Scientist: A tryptophan sits on a helix of this acylphosphatase from a Planctomycetaceae bacterium, with three arginines further along. What does a nanobody need to bind there?

The target is MRSIPSMCEPELNSLAREVSYFGHVQGVGFRWTTSRIARRHDVVGNVRNEPDGTVTLRVQGPSAVVQAFLDEIASTMSGYITRVETKGIAFQDDLAGFRIIR

The starting nanobody is QVQLVETGGGLVQAGGSLRLSCVASGGNFRLEAVGWFRQAPGKERDFVAGIDWDDDDEYYQDSVKGRFTISRDNAKNTVYLQMNSLKPEDTAVYYCKAFITLYDKDGDPGDVWGRGTLVTVSS

Predicted complex (target, then binder):
């Protein structure tokens, strides 16, 4: 249960994640759909197809926003995703926008 | 209310060409992106191509690169899919999907699917 939100320190509420999506995730518009969802949230990063058939997402932003973004991807693409792996990565100050790579 | 209407489907021989149109109308809105998807009987709906409205970036599934071209006409709120060198495996119902901003709803985001147009490619 959250008490009063502490939004005066944005650096404490920001995070960066690398997410790997497994399943029938290539060829179904995963990267394009993810980029459109990203524009609805205040996040930056990129998404790409991997040679092994997975999709890799790198995303950063305010913690609650990144979580809402990831939740919307999971909900939207649930029929295609069989497994998700998430790890923390270093926050990059110089990232701008959200891009599809390759 | 915003509607997408696909036209241009039909029967064509392998090696032939078709041009699909997707026209958005109804209400006060802005297109943010439009994509084409297709669904063959018994299969999931697959991505074909997409176009972003602001930066004009185009995206293609690998199986259609070099054969299909997505394009748009801003004045008509219309997106086209030019399909060349058609193969029997391109047979499907083709749907357009739009991501929109609804000015009638204080700029709320929306997404809309069309009803589909059948493309049949025979040998």
């Amino acid at each position: 249960m959250r008490s009063i939100p502490s939004m005066c320190e944005p650096e404490l509420n920001s995070l960066a994640r690398e997410v790997s999506y497994f399943g029938h995730v290539q060829g179904v518009g995963f990267r394009w759909t993810t980029s459109r969802i990203a524009r609805r949230h205040d996040v930056v990063g990129n998404v790409r197809n991997e040679p092994d058939g997975t999709v890799t997402l790198r995303v950063q932003g305010p913690s609650a926003v990144v979580q809402a973004f990831l939740d919307e991807i999971a909900s939207t693409m649930s029929g295609y995703i069989t497994r998700v792996e998430t790890k923390g990565i270093a926050f990059q100050d110089d990232l701008a926008g959200f891009r599809i790579i390759r | 209310q915003v509607q997408l209407v696909e036209t241009g489907g039909g029967l064509v021989q392998a090696g032939g060409s078709l041009r699909l149109s997707c026209v958005a109308s109804g209400g006060n809105f802005r297109l943010e992106a439009v994509g084409w998807f297709r669904q063959a009987p018994g299969k999931e709906r697959d991505f074909v191509a997409g176009i972003d409205w602001d930066d004009d970036d185009e995206y293609y599934q690998d199986s259609v690169k070099g054969r299909f071209t997505i394009s748009r006409d801003n004045a008509k709120n219309t997106v086209y899919l030019q399909m060349n060198s058609l193969k029997p495996e391109d047979t499907a119902v083709y749907y357009c999907k739009a991501f929109i901003t609804l000015y009638d709803k204080d700029g709320d985001p929306g997404d809309v699917w069309g009803r589909g147009t059948l493309v049949t490619v025979s040998s």

Colleague: Every structure and binding outcome here is a model's prediction, not a measurement. Numbering is sequential along each chain, without an antibody scheme. Initially, the binder's Ala33, Phe37, Phe47, Tyr59 and Phe99 surround that tryptophan, target Trp32. Its Asp52 pairs with target Arg36 and Arg39, and CDR3 reaches target Arg40.

Scientist: Would Ala33Val, in CDR1, make this binder worse or better?

Colleague: Far worse, in the prediction. Alanine fits against target Trp32 and Arg36, while valine yields no reliable pose. Its branched side chain may crowd this arrangement.

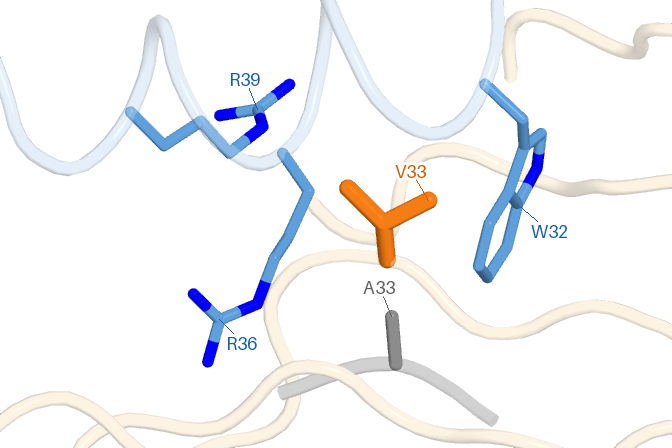
Ala33Val near target Trp32, Arg36 and Arg39, with the old side chain gray, the new orange and target residues blue. These views use one predicted model apiece and draw its polar contacts as dashes; a bond that most other predictions lack is treated as absent in the text.

Scientist: If the running best acquires Ala33Trp, which way does binding move?

Colleague: Probably nowhere; the prediction stays flat. The pose changes, though: tryptophan lies against target Gly27, Val28, Gly29 and Trp32, hydrogen-bonding to Gly27's backbone. The bulk seems to be accommodated by docking differently. Alanine stays.

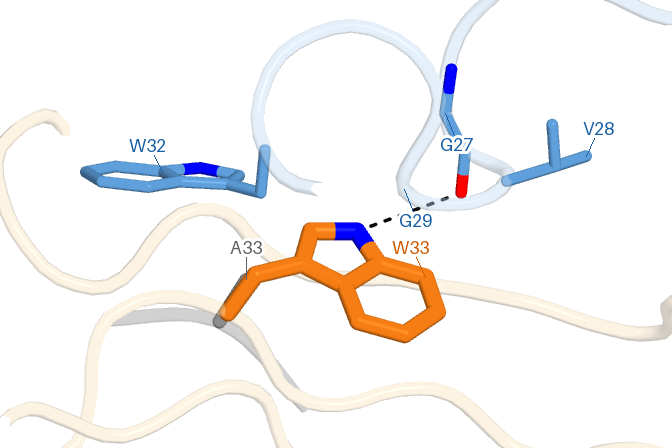
Ala33Trp by target Gly27, Val28, Gly29 and Trp32, with the old binder overlaid on the new pose.

Scientist: Does Val34Gln/Asp55Glu raise, lower or preserve binding?

Colleague: It preserves predicted binding. CDR1 position 34 only grazes target Trp32 either way. In CDR2, glutamate forms a salt bridge to target Arg39 where aspartate had no stable contact, but the pair brings no net gain and is dropped.

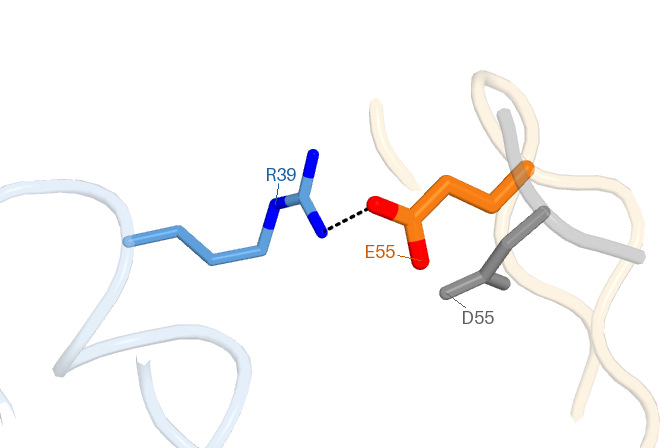
Asp55Glu beside target Arg39.

Scientist: A basic question: what does Asp52Trp do to affinity?

Colleague: It reduces predicted affinity, leaving no dependable pose. This CDR2 aspartate hydrogen-bonds to target Trp32 and pairs with Arg36 and Arg39. A bulky, neutral ring presumably cannot replace that compact negative charge.

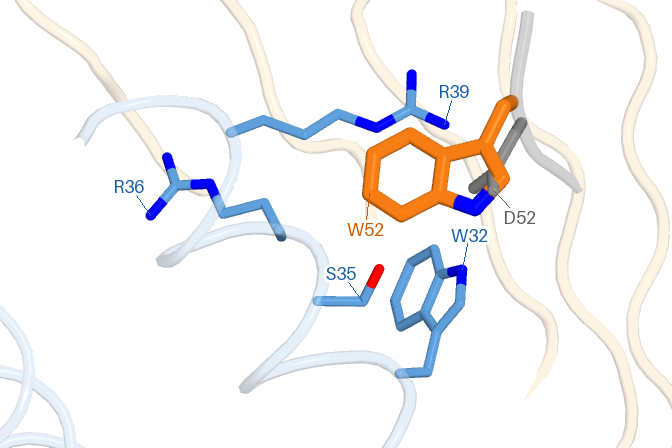
Asp52Trp among target Trp32, Ser35, Arg36 and Arg39.

Scientist: Is the Glu32Asp/Ile100Val variant going to bind worse?

Colleague: No, better by prediction, and it becomes the running best. In the binder's CDR1, position 32 goes from brushing target Arg36 to a backbone hydrogen bond with it. In CDR3, Val100 grazes target Arg40, where isoleucine had no lasting contact. Binder Glu44 and Asp52 also settle against target His24 and Arg36 respectively, though binder Lys65 nears the like-charged target Arg102. Neither substitution can be credited alone.

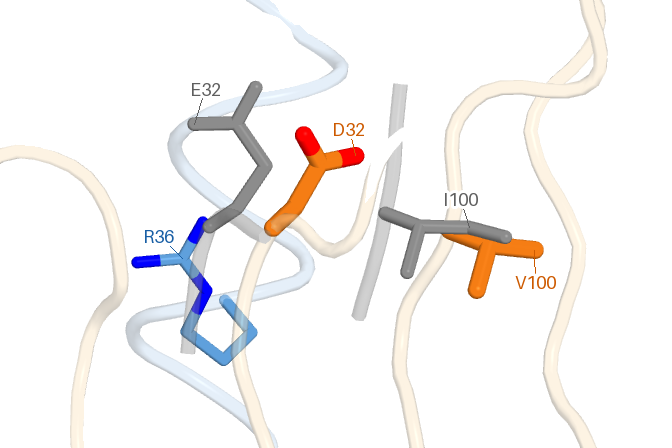
Glu32Asp/Ile100Val with target Arg36.

Scientist: Would Gly50Leu/Tyr59Phe/Pro109Ala make things worse or better?

Colleague: Far worse, with no trustworthy pose predicted. In CDR2, Gly50 skims target Trp32, and Tyr59 rests on target Trp32 and Ile100. CDR3's Pro109 leans on target Arg40. Leucine might crowd the tryptophan, but any of the three could be responsible.

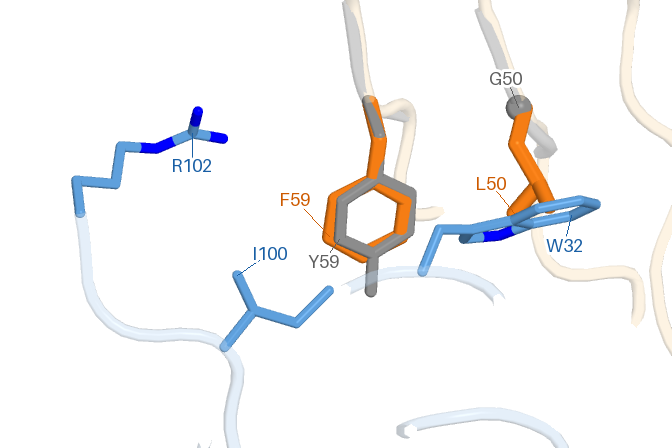
Gly50Leu and Tyr59Phe, overlaid on the earlier pose, near target Trp32, Ile100 and Arg102.

Scientist: With Asp55Tyr/Val100Pro/Pro109Ala, which way does binding go?

Colleague: Downward, most likely, and the predicted pose is uncertain. In the running best, Asp55 now pairs with target Arg39, while Val100 and Pro109 touch target Arg40. Losing the charge or reshaping CDR3 could each hurt.

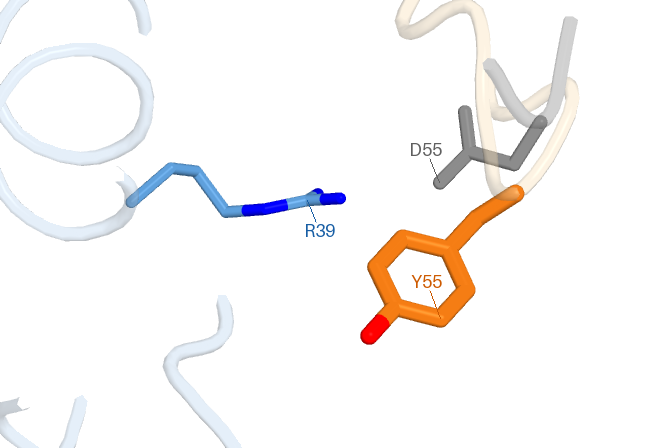
Asp55Tyr beside target Arg39.

Scientist: Does Asp55Leu alone raise, lower or preserve binding?

Colleague: It lowers predicted binding. Leucine still lies against target Arg39, but the salt bridge is gone, suggesting that charge matters more here than nonpolar contact.

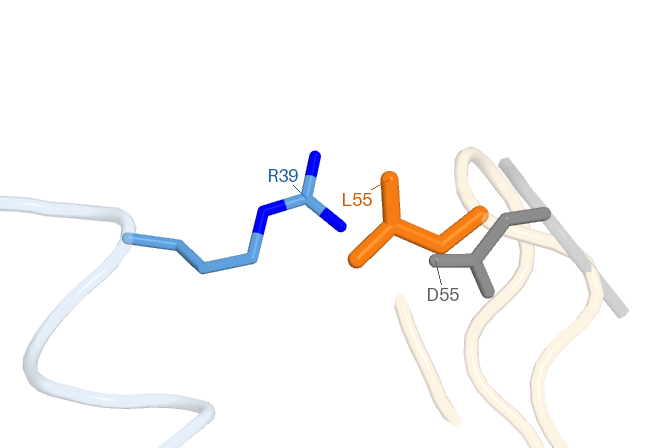
Asp55Leu beside target Arg39.

Scientist: What does Asp32Ser/Asp52Glu do to affinity?

Colleague: It sharply reduces predicted affinity, and no convincing pose emerges. Binder Asp32 had a backbone hydrogen bond to target Arg36, and Asp52 engaged target Trp32 and Arg36. Glutamate keeps the charge but may overreach, although serine could equally be at fault.

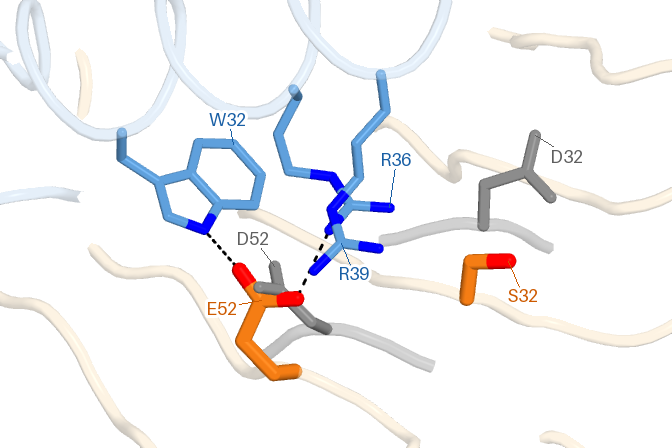
Asp32Ser/Asp52Glu near target Trp32, Arg36 and Arg39.

Scientist: Will the Pro109Tyr variant bind worse?

Colleague: No, it is predicted to bind better, and it is carried forward. Both residues pack against target Arg40, but an aromatic ring plausibly offers a broader face for arginine's flat, charged end.

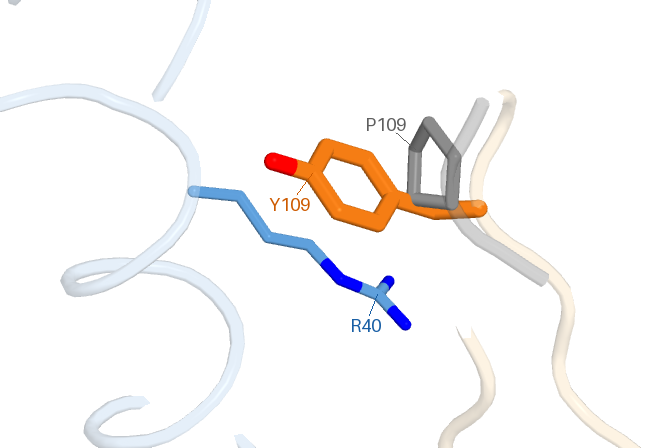
Pro109Tyr beside target Arg40.

Scientist: Would Tyr109Asp make it worse or better?

Colleague: Far worse, as modelled. Aspartate keeps contact with target Arg40 and even adds a salt bridge. This position apparently values the ring above a complementary charge.

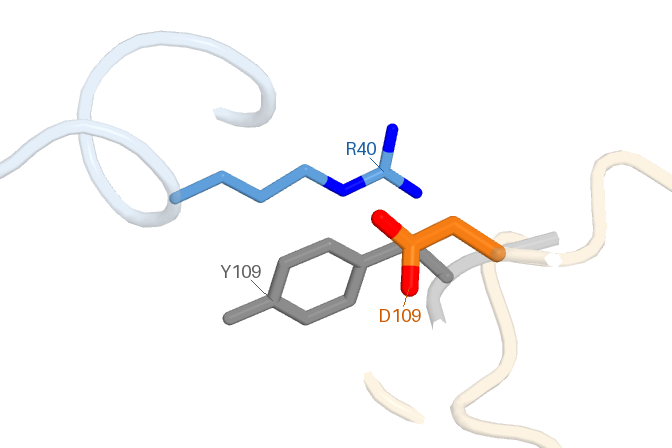
Tyr109Asp beside target Arg40.

Scientist: If the running best acquires Phe99Tyr, where does binding move?

Colleague: Steeply downward in the prediction. This CDR3 phenylalanine nestles against target Trp32, Thr33 and Arg36. Tyrosine loses Thr33, and binder Asp32, Asp52 and Asp54 each lose an interaction with Arg36. The extra hydroxyl seems to disturb the whole arrangement around that arginine.

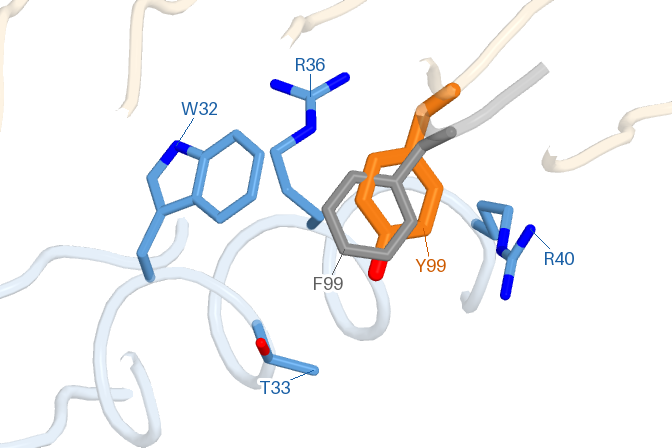
Phe99Tyr among target Trp32, Thr33, Arg36 and Arg40.

Scientist: Does Gly50Asn raise, lower or preserve binding?

Colleague: It greatly lowers predicted binding, without a reliable pose. Glycine only just touches target Trp32, perhaps leaving space that a side chain would obstruct. That would fit the variant containing leucine here too.

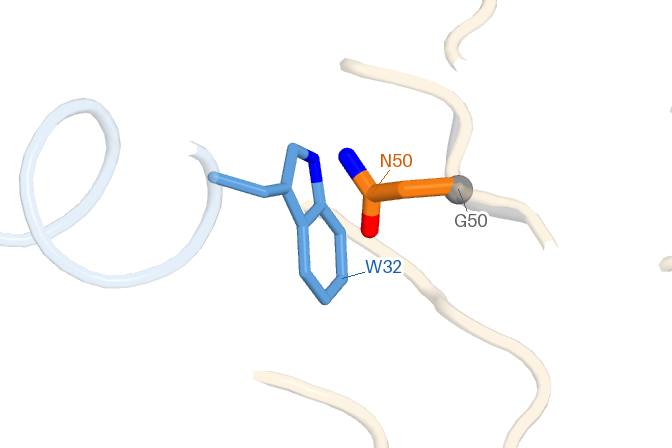
Gly50Asn near target Trp32, overlaid on the earlier pose.

Scientist: What does Gly110Ala do to affinity?

Colleague: It leaves predicted affinity about the same. Either residue at this CDR3 position merely brushes target Arg40, so the methyl seems tolerated. Glycine stays in the running best.

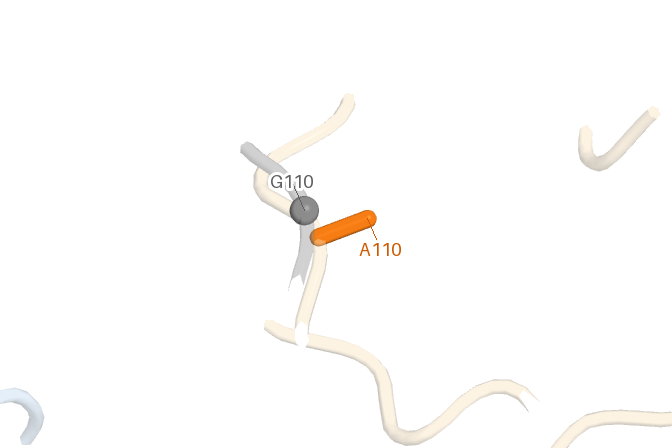
Gly110Ala, with no target residue near enough to draw.

Scientist: Is Asp54Arg/Tyr109His going to bind worse?

Colleague: Yes, worse by prediction. CDR2's Asp54 pairs with target Arg36 and Arg39, whereas arginine puts a positive charge beside Arg39. Histidine still meets target Arg40, as Phe99 now does, but binder Asp32 loses its bond to Arg36. Repulsion is plausible, though the smaller ring may contribute.

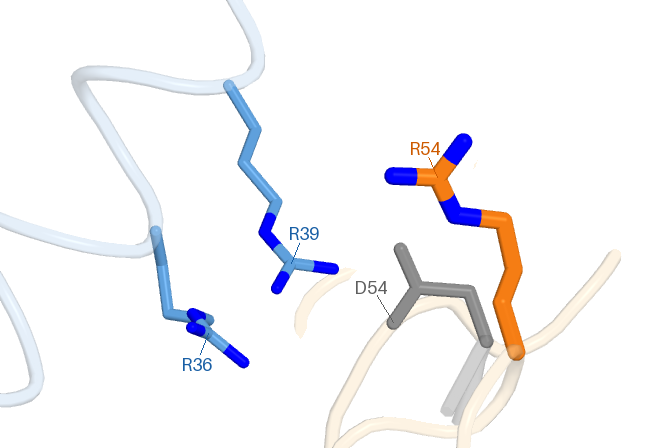
Asp54Arg near target Arg36 and Arg39.

Scientist: Would Asp54Leu/Asp55His/Tyr109Asn be worse or better?

Colleague: Far worse, the model says. Both aspartates' salt bridges vanish: leucine only skims target Arg39, and histidine hydrogen-bonds to it. Asparagine keeps contact with target Arg40 but has no ring. The losses probably compound.

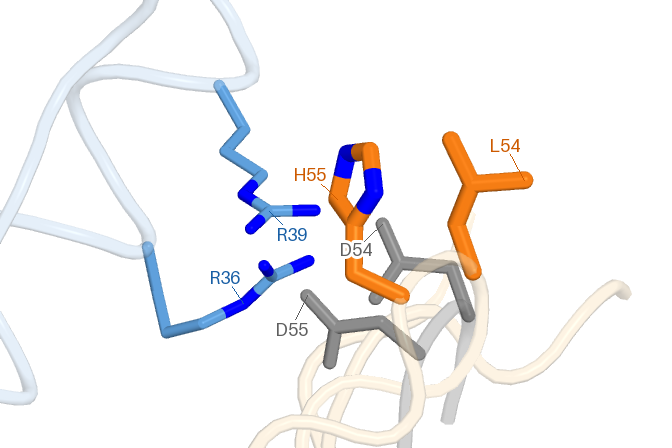
Asp54Leu and Asp55His near target Arg36 and Arg39.

Scientist: With Trp53Leu/Asp106Gly/Gly110Ala, which direction does binding move?

Colleague: Upward in the prediction, making this the running best. Position 110 goes from a glancing touch to a backbone hydrogen bond with target Arg40, while binder Asp32 loses its bond to Arg36. Positions 53 in CDR2 and 106 in CDR3 have no consistent target contact before or after. Since Gly110Ala alone was neutral, the others may help through loop shape, but the contacts don't settle it.

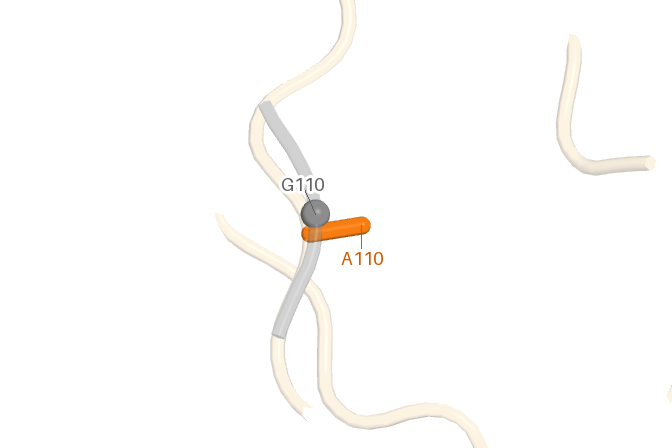
Gly110Ala in this variant, with no target residue close enough to show.

Scientist: Does Phe99Tyr/Tyr109Phe/Asp111Glu raise, lower or preserve binding?

Colleague: It lowers predicted binding severely. Tyr99 again loses target Thr33, and Asp52 and Asp54 lose interactions with target Arg36. Phe109 still rests on target Arg40, and CDR3's Glu111, like the aspartate, pairs with Arg40 near the like-charged target Glu72. Phe99Tyr is the likeliest cause, given its effect alone.

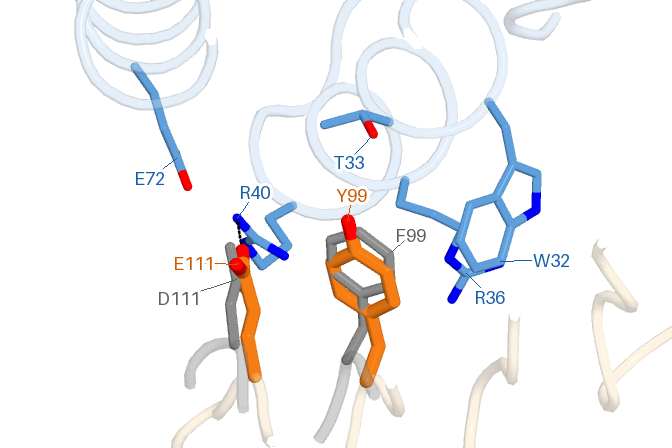
Phe99Tyr and Asp111Glu with target Trp32, Thr33, Arg36, Arg40 and Glu72.

Scientist: What does Ala33Leu/Phe99Ser/Tyr109Gln do to affinity?

Colleague: It greatly reduces predicted affinity, and no credible pose remains. Ala33 and Phe99 both fitted against target Trp32 and Arg36, and Tyr109 against Arg40. Enlarging the alanine and removing two rings could all contribute.

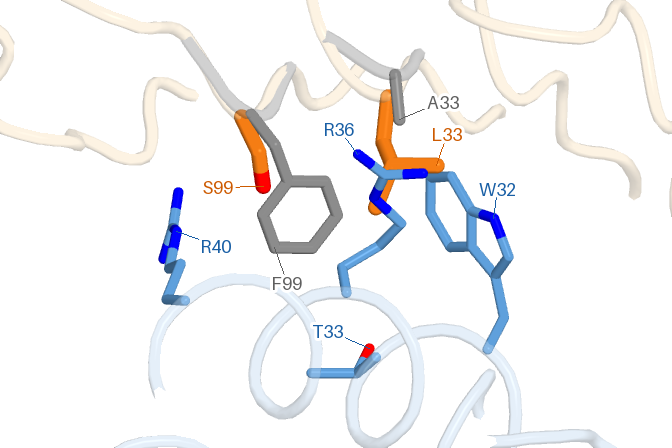
Ala33Leu and Phe99Ser, overlaid on the earlier pose, near target Trp32, Thr33, Arg36 and Arg40.

Scientist: Which design comes out best overall?

Colleague: The one carrying Glu32Asp/Trp53Leu/Ile100Val/Asp106Gly/Pro109Tyr/Gly110Ala. It is predicted to bind far better than the start, with a confidently modelled interface.

Its sequence is QVQLVETGGGLVQAGGSLRLSCVASGGNFRLDAVGWFRQAPGKERDFVAGIDLDDDDEYYQDSVKGRFTISRDNAKNTVYLQMNSLKPEDTAVYYCKAFVTLYDKGGDYADVWGRGTLVTVSS

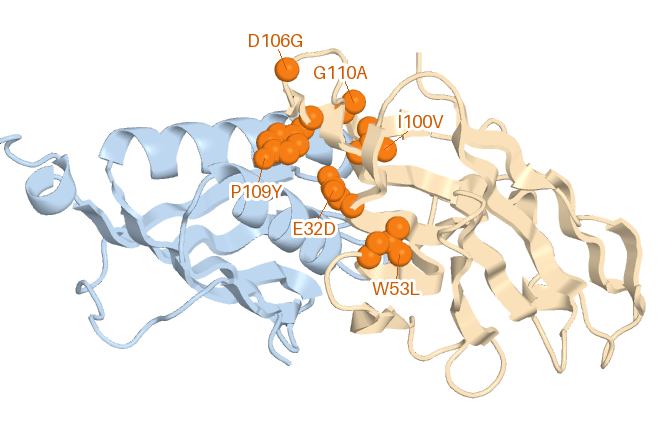
The final complex, with the target pale blue, the binder pale orange and side chains differing from the start as orange spheres.

Scientist: So what does this target want from a binder?

Colleague: The predictions favor a close aromatic surround for target Trp32: binder Phe37, Phe47, Tyr59 and Phe99, with small residues at 33 and 50. Framework Phe47 and Gln61 also hydrogen-bond to target Gly27's backbone, though neither was varied. Target Arg36 and Arg39 suit the aspartates at binder positions 52, 54 and 55. Target Arg40 suits tyrosine at 109, alongside Ala110's backbone and Asp111's charge.

They argue against valine at 33, a side chain at 50, a hydroxyl on Phe99 and stripping CDR2 of its negative charges. They also discourage trading the ring at 109 for an acid, even when that creates a salt bridge.